# A helical minibinder against a Rhizophagus clarus protein

The binder covered a surface of helices and loops where tyrosines and aliphatic side chains lay among charged groups. That surface belonged to a kinase-like domain-containing protein from Rhizophagus clarus, possibly just one domain of it. All structures and effects on binding were computational calls from a structure prediction model, not measurements.

Target sequence: MGILCGKNSTGYCYRTGLGTKSDLKKAFYWCEKAADDGNIIAMYNLGLCYINGKGVKKDYNKAFELFKQSAEEGCPTNLGEEIAQYNLALMYEKGNGITKDIDKAIFWYNKSANQGYEKAKNNLERLHK

Starting binder, 66 residues: PNLSRDELIAEVERLAAQVREVKRNGGDIAVLRQLARRTHDLAEDNPSDDDEVSLAFDEFHAALAA

Folding the sequences together gives this model.
Amino acid sequence: MGILCGKNSTGYCYRTGLGTKSDLKKAFYWCEKAADDGNIIAMYNLGLCYINGKGVKKDYNKAFELFKQSAEEGCPTNLGEEIAQYNLALMYEKGNGITKDIDKAIFWYNKSANQGYEKAKNNLERLHK
Amino acid sequence: PNLSRDELIAEVERLAAQVREVKRNGGDIAVLRQLARRTHDLAEDNPSDDDEVSLAFDEFHAALAA
Repeated sequence: MGILCGKNSTGYCYRTGLGTKSDLKKAFYWCEKAADDGNIIAMYNLGLCYINGKGVKKDYNKAFELFKQSAEEGCPTNLGEEIAQYNLALMYEKGNGITKDIDKAIFWYNKSANQGYEKAKNNLERLHK
Repeated sequence: PNLSRDELIAEVERLAAQVREVKRNGGDIAVLRQLARRTHDLAEDNPSDDDEVSLAFDEFHAALAA
């Protein structure tokens, strides 16, 4: 049991040993239910859970499908759409959960950059060099 | 370019509080989008396996999805 009291003078209590796996599974459960209801932010967050293994076993293929689904929603008022497009582009560029495909990476970086996401624009510039 | 562990946690907690305040004040989508971008940038620029860092980001994302 790890003790982190006093390690963080800003008021954090130690996290290890305090319902850690149960809390992560609850967070995953609520995120999954919101995603099933079509919440685009929840789809993006669920993708992050599968990338990082939070409350669920790591699964880059599921993360890819969630980012793809989030990125393909056509509503410009959806929060996080450009971030999901950016993450989808990264997955194509690196081949995480899908065969590497630079042309598709550039396509999704462009869509994200066209919504004003600066990191996507920077990655487009990097790939042109 | 990297924040210390404590600085990262503090900044993410500050951003989560801003999300909650913006939602109380009408949930301006443009402001929430900027907060989401800022928090994603922090995570990408400051990768961490620390459990308290992970919890801070989880709480931000929960606030955003609420």

Each variant was made from, and compared with, the incumbent, the best design up to that point. All replacements were in the binder.

## Helices 1 and 2

With D6L and R37F in place, predicted binding was weaker than for the starting design, and the complex could not be modelled reliably. D6, in helix 1, had made no lasting contact. R37, in helix 2, had formed a salt bridge with target E82 and hydrogen bonds to the backbone of target Q115 and G116. Phenylalanine can do neither, a plausible but unisolated cause.

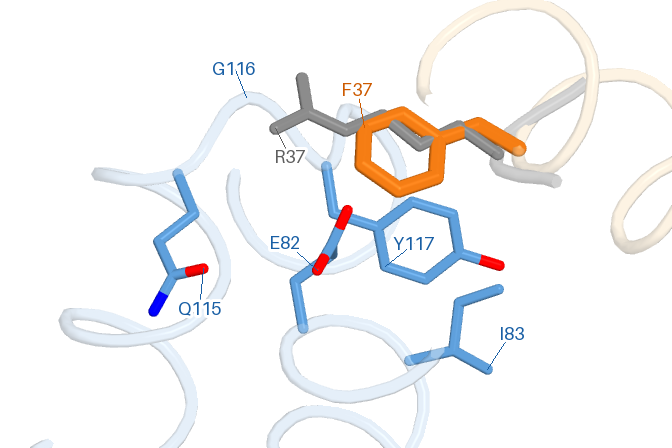
R37F near target E82, I83, Q115, G116 and Y117, with the old side chain gray, the new one orange and target residues blue. The close-ups each come from a single predicted structure, whose polar contacts are dashed; a bond that most other predictions lack is treated as absent in the text.

For E13T, predicted binding moved in neither direction. Neither side chain at this helix 1 position held on to the target, so there was apparently little to lose.

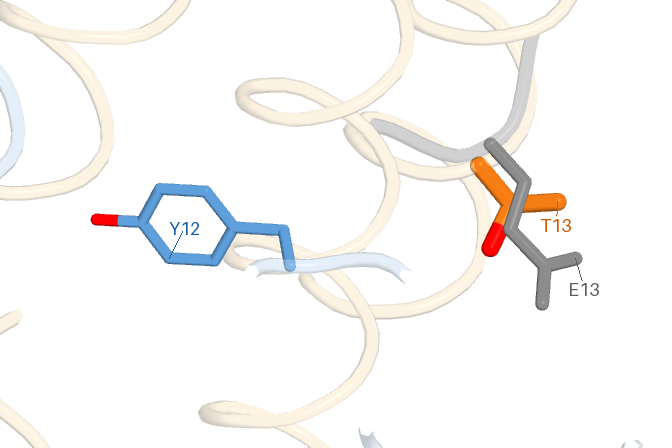
E13T near target Y12.

The predicted consequence of R37L with E44A was weakened binding, with no dependable placement of the binder. Besides removing the arginine, this helix 2 pair took away E44's hydrogen bond to target Y86 and salt bridge to target K119. Either loss could have been responsible.

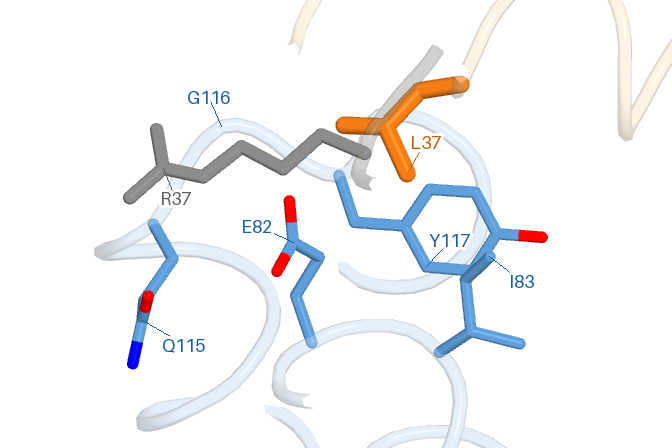
R37L near target E82, I83, Q115, G116 and Y117.

When E21R and A36M were introduced, predicted binding improved, and the variant became the incumbent. Position 21, in helix 1, stayed clear of the target. In helix 2, A36 had only grazed target I83, whereas methionine nestled against target Y44, L79, G80 and I83. Filling that hydrophobic space was the likelier explanation, though it was not tested alone.

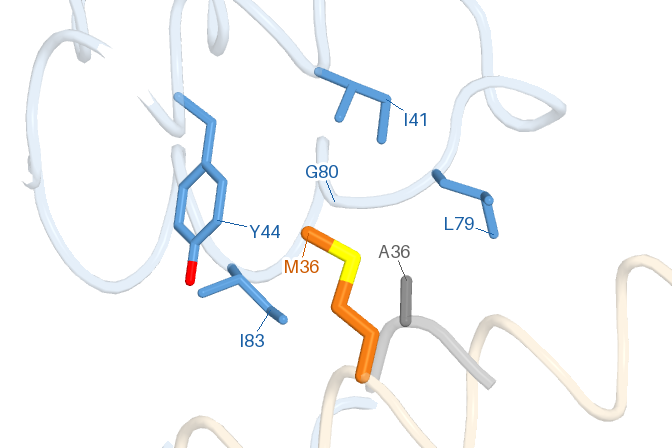
A36M among target I41, Y44, L79, G80 and I83.

Adding H40W and E59Y made predicted binding much weaker and left the pose uncertain. H40, in helix 2, had sat against target Y44, I83 and Y86, hydrogen-bonding to target N87 and Y117. E59, in helix 3, had merely brushed target T16. Tryptophan may have been too bulky for the histidine's site, but the replacements were not separated.

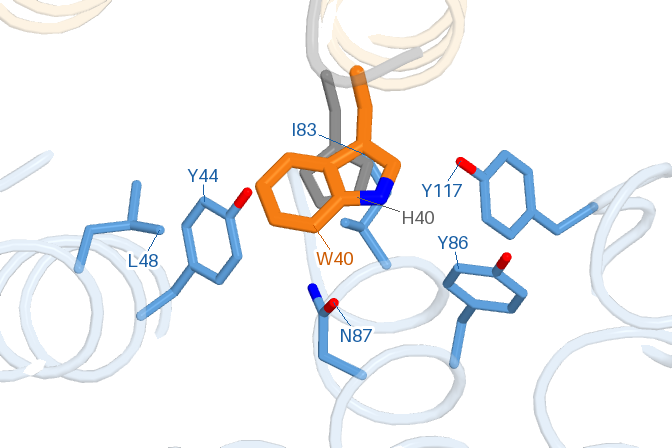
H40W among target Y44, I83, Y86, N87 and Y117.

## The N-terminal loop and helices 2 and 3

S4T had essentially no predicted effect on affinity. This loop position stayed off the target, and a salt bridge lost elsewhere, from binder D58 to target K54, carried no evident cost.

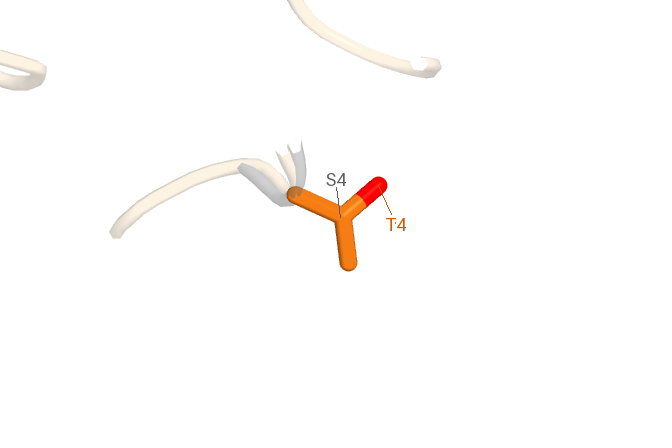
S4T, with the old binder laid onto the new pose and no target residue close enough to draw.

With R33A and A62S in place, predicted binding was about the same as for the incumbent. In helix 2, alanine gave up R33's salt bridge to target E82 and hydrogen bond to the target P76 backbone. In helix 3, serine lost A62's contact with target Y14. Binder R37's hydrogen bonds to the target backbone also disappeared. These contacts seemed dispensable here, but the variant was not kept.

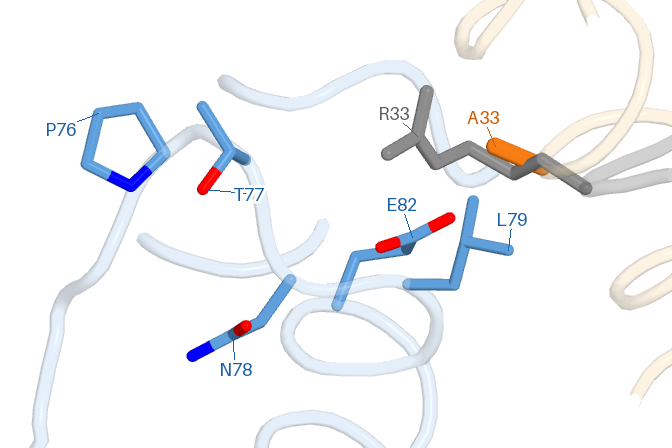
R33A near target P76, N78, L79 and E82.

For R37M with D51L, predicted binding went sharply downward, and no trustworthy pose emerged. D51, in helix 3, had no persistent contact in this incumbent. Methionine could mimic R37's aliphatic stem but not its charged tip. Every nonpolar replacement of R37 had now fared badly, implicating that tip, although each came with a second change.

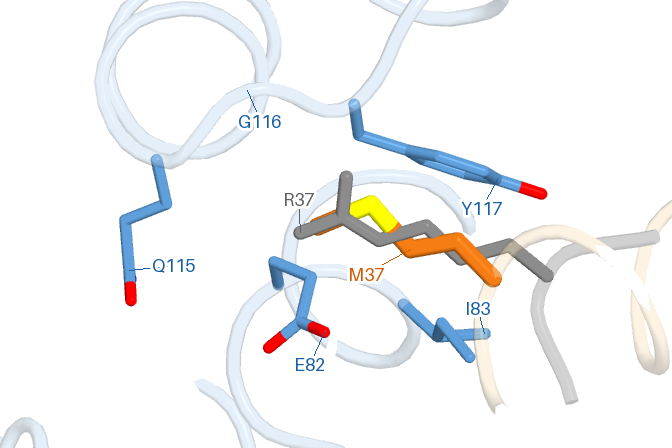
R37M near target E82, I83, Q115, G116 and Y117.

The predicted consequence of F57M was strengthened binding, and it was carried forward. Neither side chain at this helix 3 position engaged the target, but the pose shifted. Binder D51 reached target L24, and binder E52 gained a salt bridge to target R15, while the bridges from binder R33 and D58 were lost. The benefit seemed indirect, perhaps from altered packing within the binder.

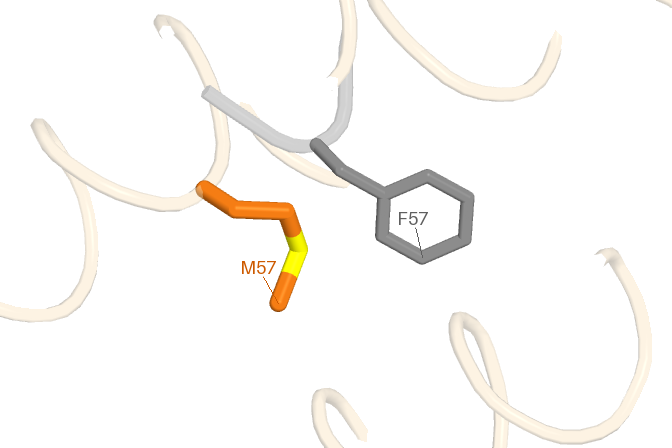
F57M, with no target residue close enough to draw.

When H40F and D41A were introduced, predicted binding weakened greatly, and the binder's position became unreliable. Both helix 2 residues had hydrogen-bonded to target Y117, which neither new side chain could do. Lost polarity or added bulk at position 40 could have explained the result.

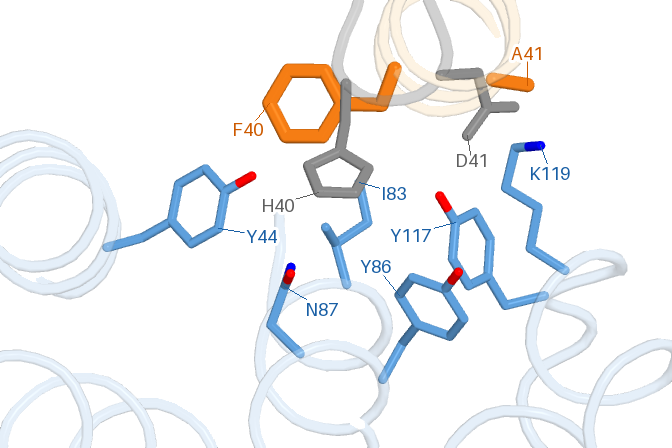
H40F and D41A near target Y44, I83, Y86, Y117 and K119.

Adding D58M made predicted binding tighter, giving a new incumbent. In helix 3, aspartate had touched target Y12 and hydrogen-bonded to target N45. Methionine instead lay against target A27 and C49, and binder H40 gained a hydrogen bond to target Y44. A flexible hydrophobic chain probably suited this nonpolar patch better than a carboxylate.

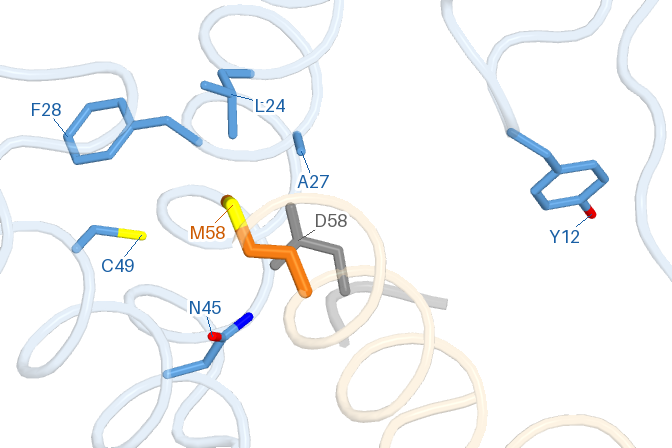
D58M among target Y12, L24, A27, F28, N45 and C49.

The predicted effect of H40N on affinity was beneficial, and it was kept. Asparagine preserved the hydrogen bond to target Y44 and the contacts with target Y44 and I83. Elsewhere, binder R37 regained contact with target I83, while binder E44 lost its salt bridge. These contacts did not clearly explain the gain, but a preference for a small polar residue would also fit the tryptophan and phenylalanine results.

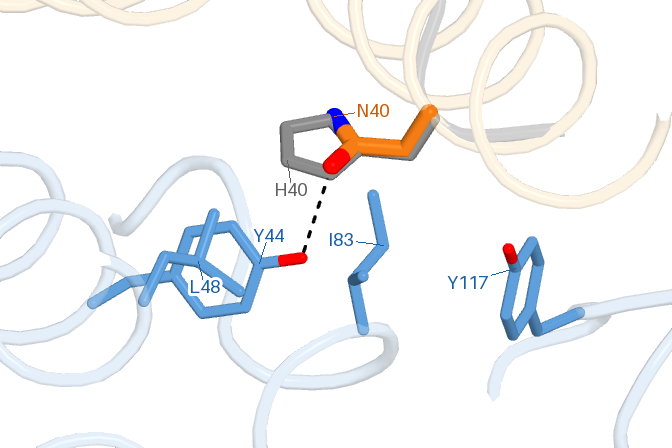
H40N among target Y44, L48, I83 and Y117.

## Helix 3 and the flanking contacts

With H61F in place, predicted binding was weaker than for the incumbent. Phenylalanine kept this helix 3 position's contacts with target I41, Y44 and N45 and added target L48. The contacts did not account for the decline, though a wholly nonpolar ring may have sat poorly beside the target's asparagine.

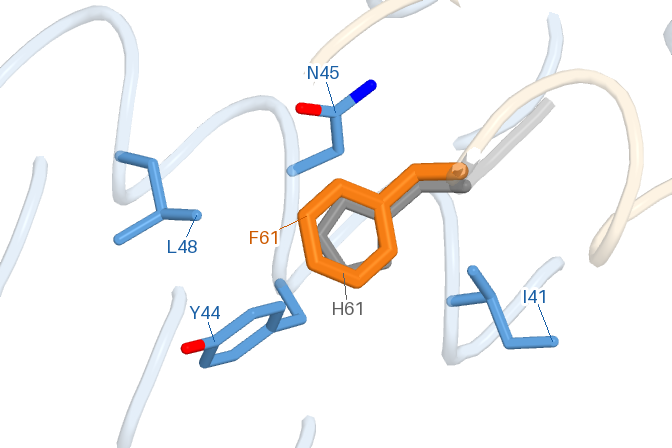
H61F near target I41, Y44, N45 and L48.

For D51E, predicted binding went downward. By now D51 formed salt bridges with target K21 and K54. Glutamate kept the charge but lost those bridges, resting against target G19 and L24, and neighboring hydrogen bonds rearranged. The longer chain probably misplaced the carboxylate.

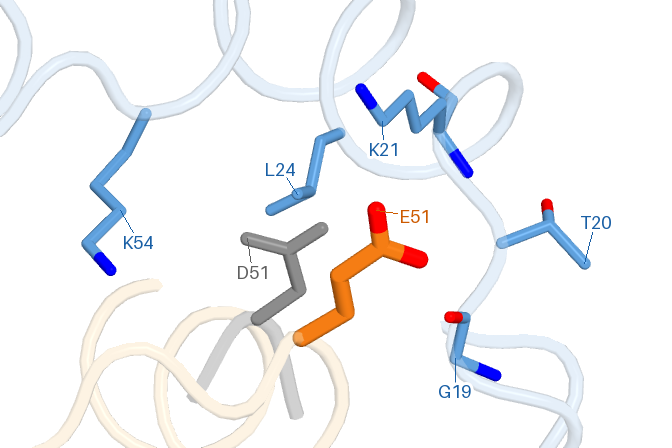
D51E near target G19, T20, K21, L24 and K54.

The predicted consequence of E59H was preserved binding. Histidine touched target C13, giving up a salt bridge to target R15 and a hydrogen bond to the target Y14 backbone. Those interactions apparently contributed little overall, and the incumbent stood.

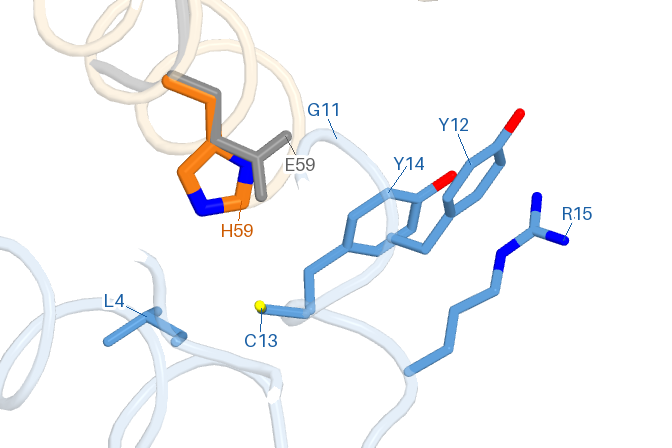
E59H near target C13, Y14 and R15.

When I29Y and A62L were introduced, predicted binding stayed about the same. In helix 2, I29 had scarcely reached target L79, whereas tyrosine leaned on it and hydrogen-bonded to the backbone of target T77 and N78. Leucine extended position 62's reach from target Y14 to target A27, W30 and C31. The larger footprint brought no evident gain and was not retained.

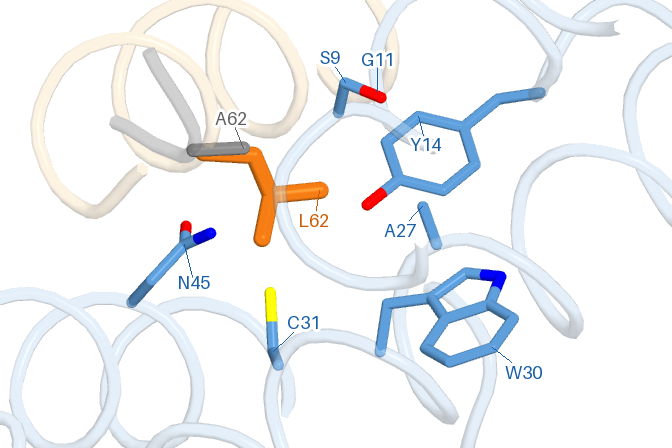
A62L near target Y14, A27, W30 and C31.

Adding E13R made no real difference to predicted binding. E13 had acquired a salt bridge to target R15, and arginine put a like charge there instead. Tolerance of this reversal, as of threonine earlier, suggested that the position mattered little.

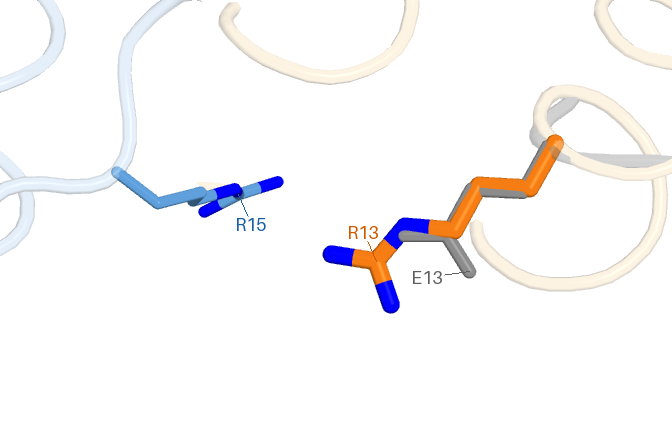
E13R beside target R15.

The predicted effect of S54L with L55N on affinity was strongly detrimental. In helix 3, position 54 still touched target K54. L55 had rested against target D23 and L24, but asparagine only skimmed the surface, and binder D51 and E52 lost hold of target T20. Losing leucine's nonpolar contact was a plausible cause, though bulk at position 54 could also have contributed.

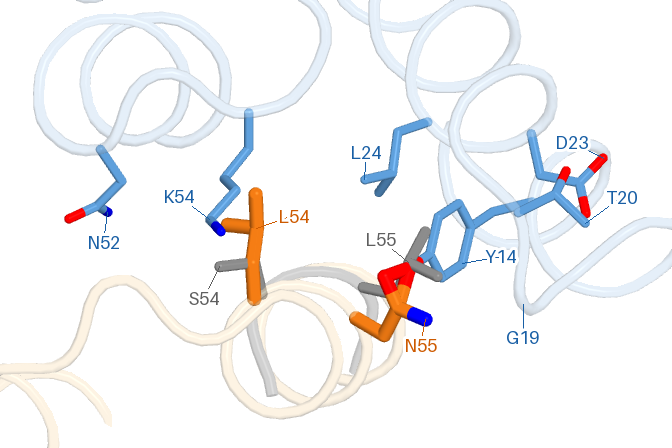
S54L and L55N near target T20, D23, L24 and K54.

With D41N in place, predicted binding was about the same as for the incumbent. Asparagine kept the helix 2 hydrogen bond to target Y117 and the contact with target K119, suggesting that the negative charge was unnecessary. The incumbent stood.

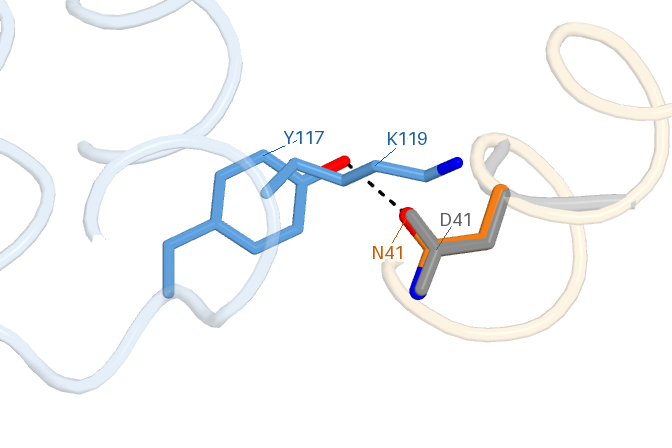
D41N beside target Y117 and K119.

## The whole interface

The best design carried E21R, A36M, H40N, F57M and D58M. Its interface was modelled with confidence, and its predicted binding was far stronger than at the start.

Final binder: PNLSRDELIAEVERLAAQVRRVKRNGGDIAVLRQLMRRTNDLAEDNPSDDDEVSLAMMEFHAALAA

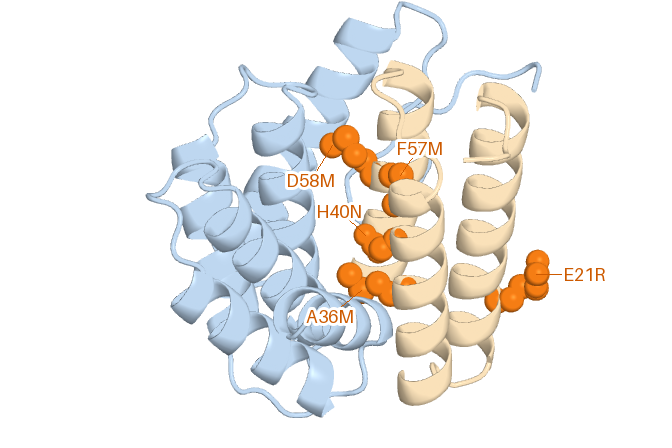
The final complex, with the target pale blue, the binder pale orange and side chains that differ from the start as orange spheres.

Along binder helix 2, the predictions favored arginine at 37 facing target E82, a small polar residue at 40 beside target Y44, and a hydrogen-bonding side chain at 41 for target Y117. They also favored methionine at 36 against target L79 and I83. The evidence for positions 36 and 37, and for needing polarity at 41, came from paired replacements.

Along binder helix 3, they favored methionine at 58 against target A27 and C49, methionine at 57 for its indirect effect, aspartate at 51 for target K21 and K54, and histidine at 61. Keeping serine at 54 and leucine at 55 together was also preferred.

The predictions argued against nonpolar residues at 37, bulky aromatics at 40, phenylalanine at 61 and a longer acid at 51. Binder positions 13, 29, 33, 59 and 62 each tolerated some change, and extra contacts alone did not ensure better predicted binding.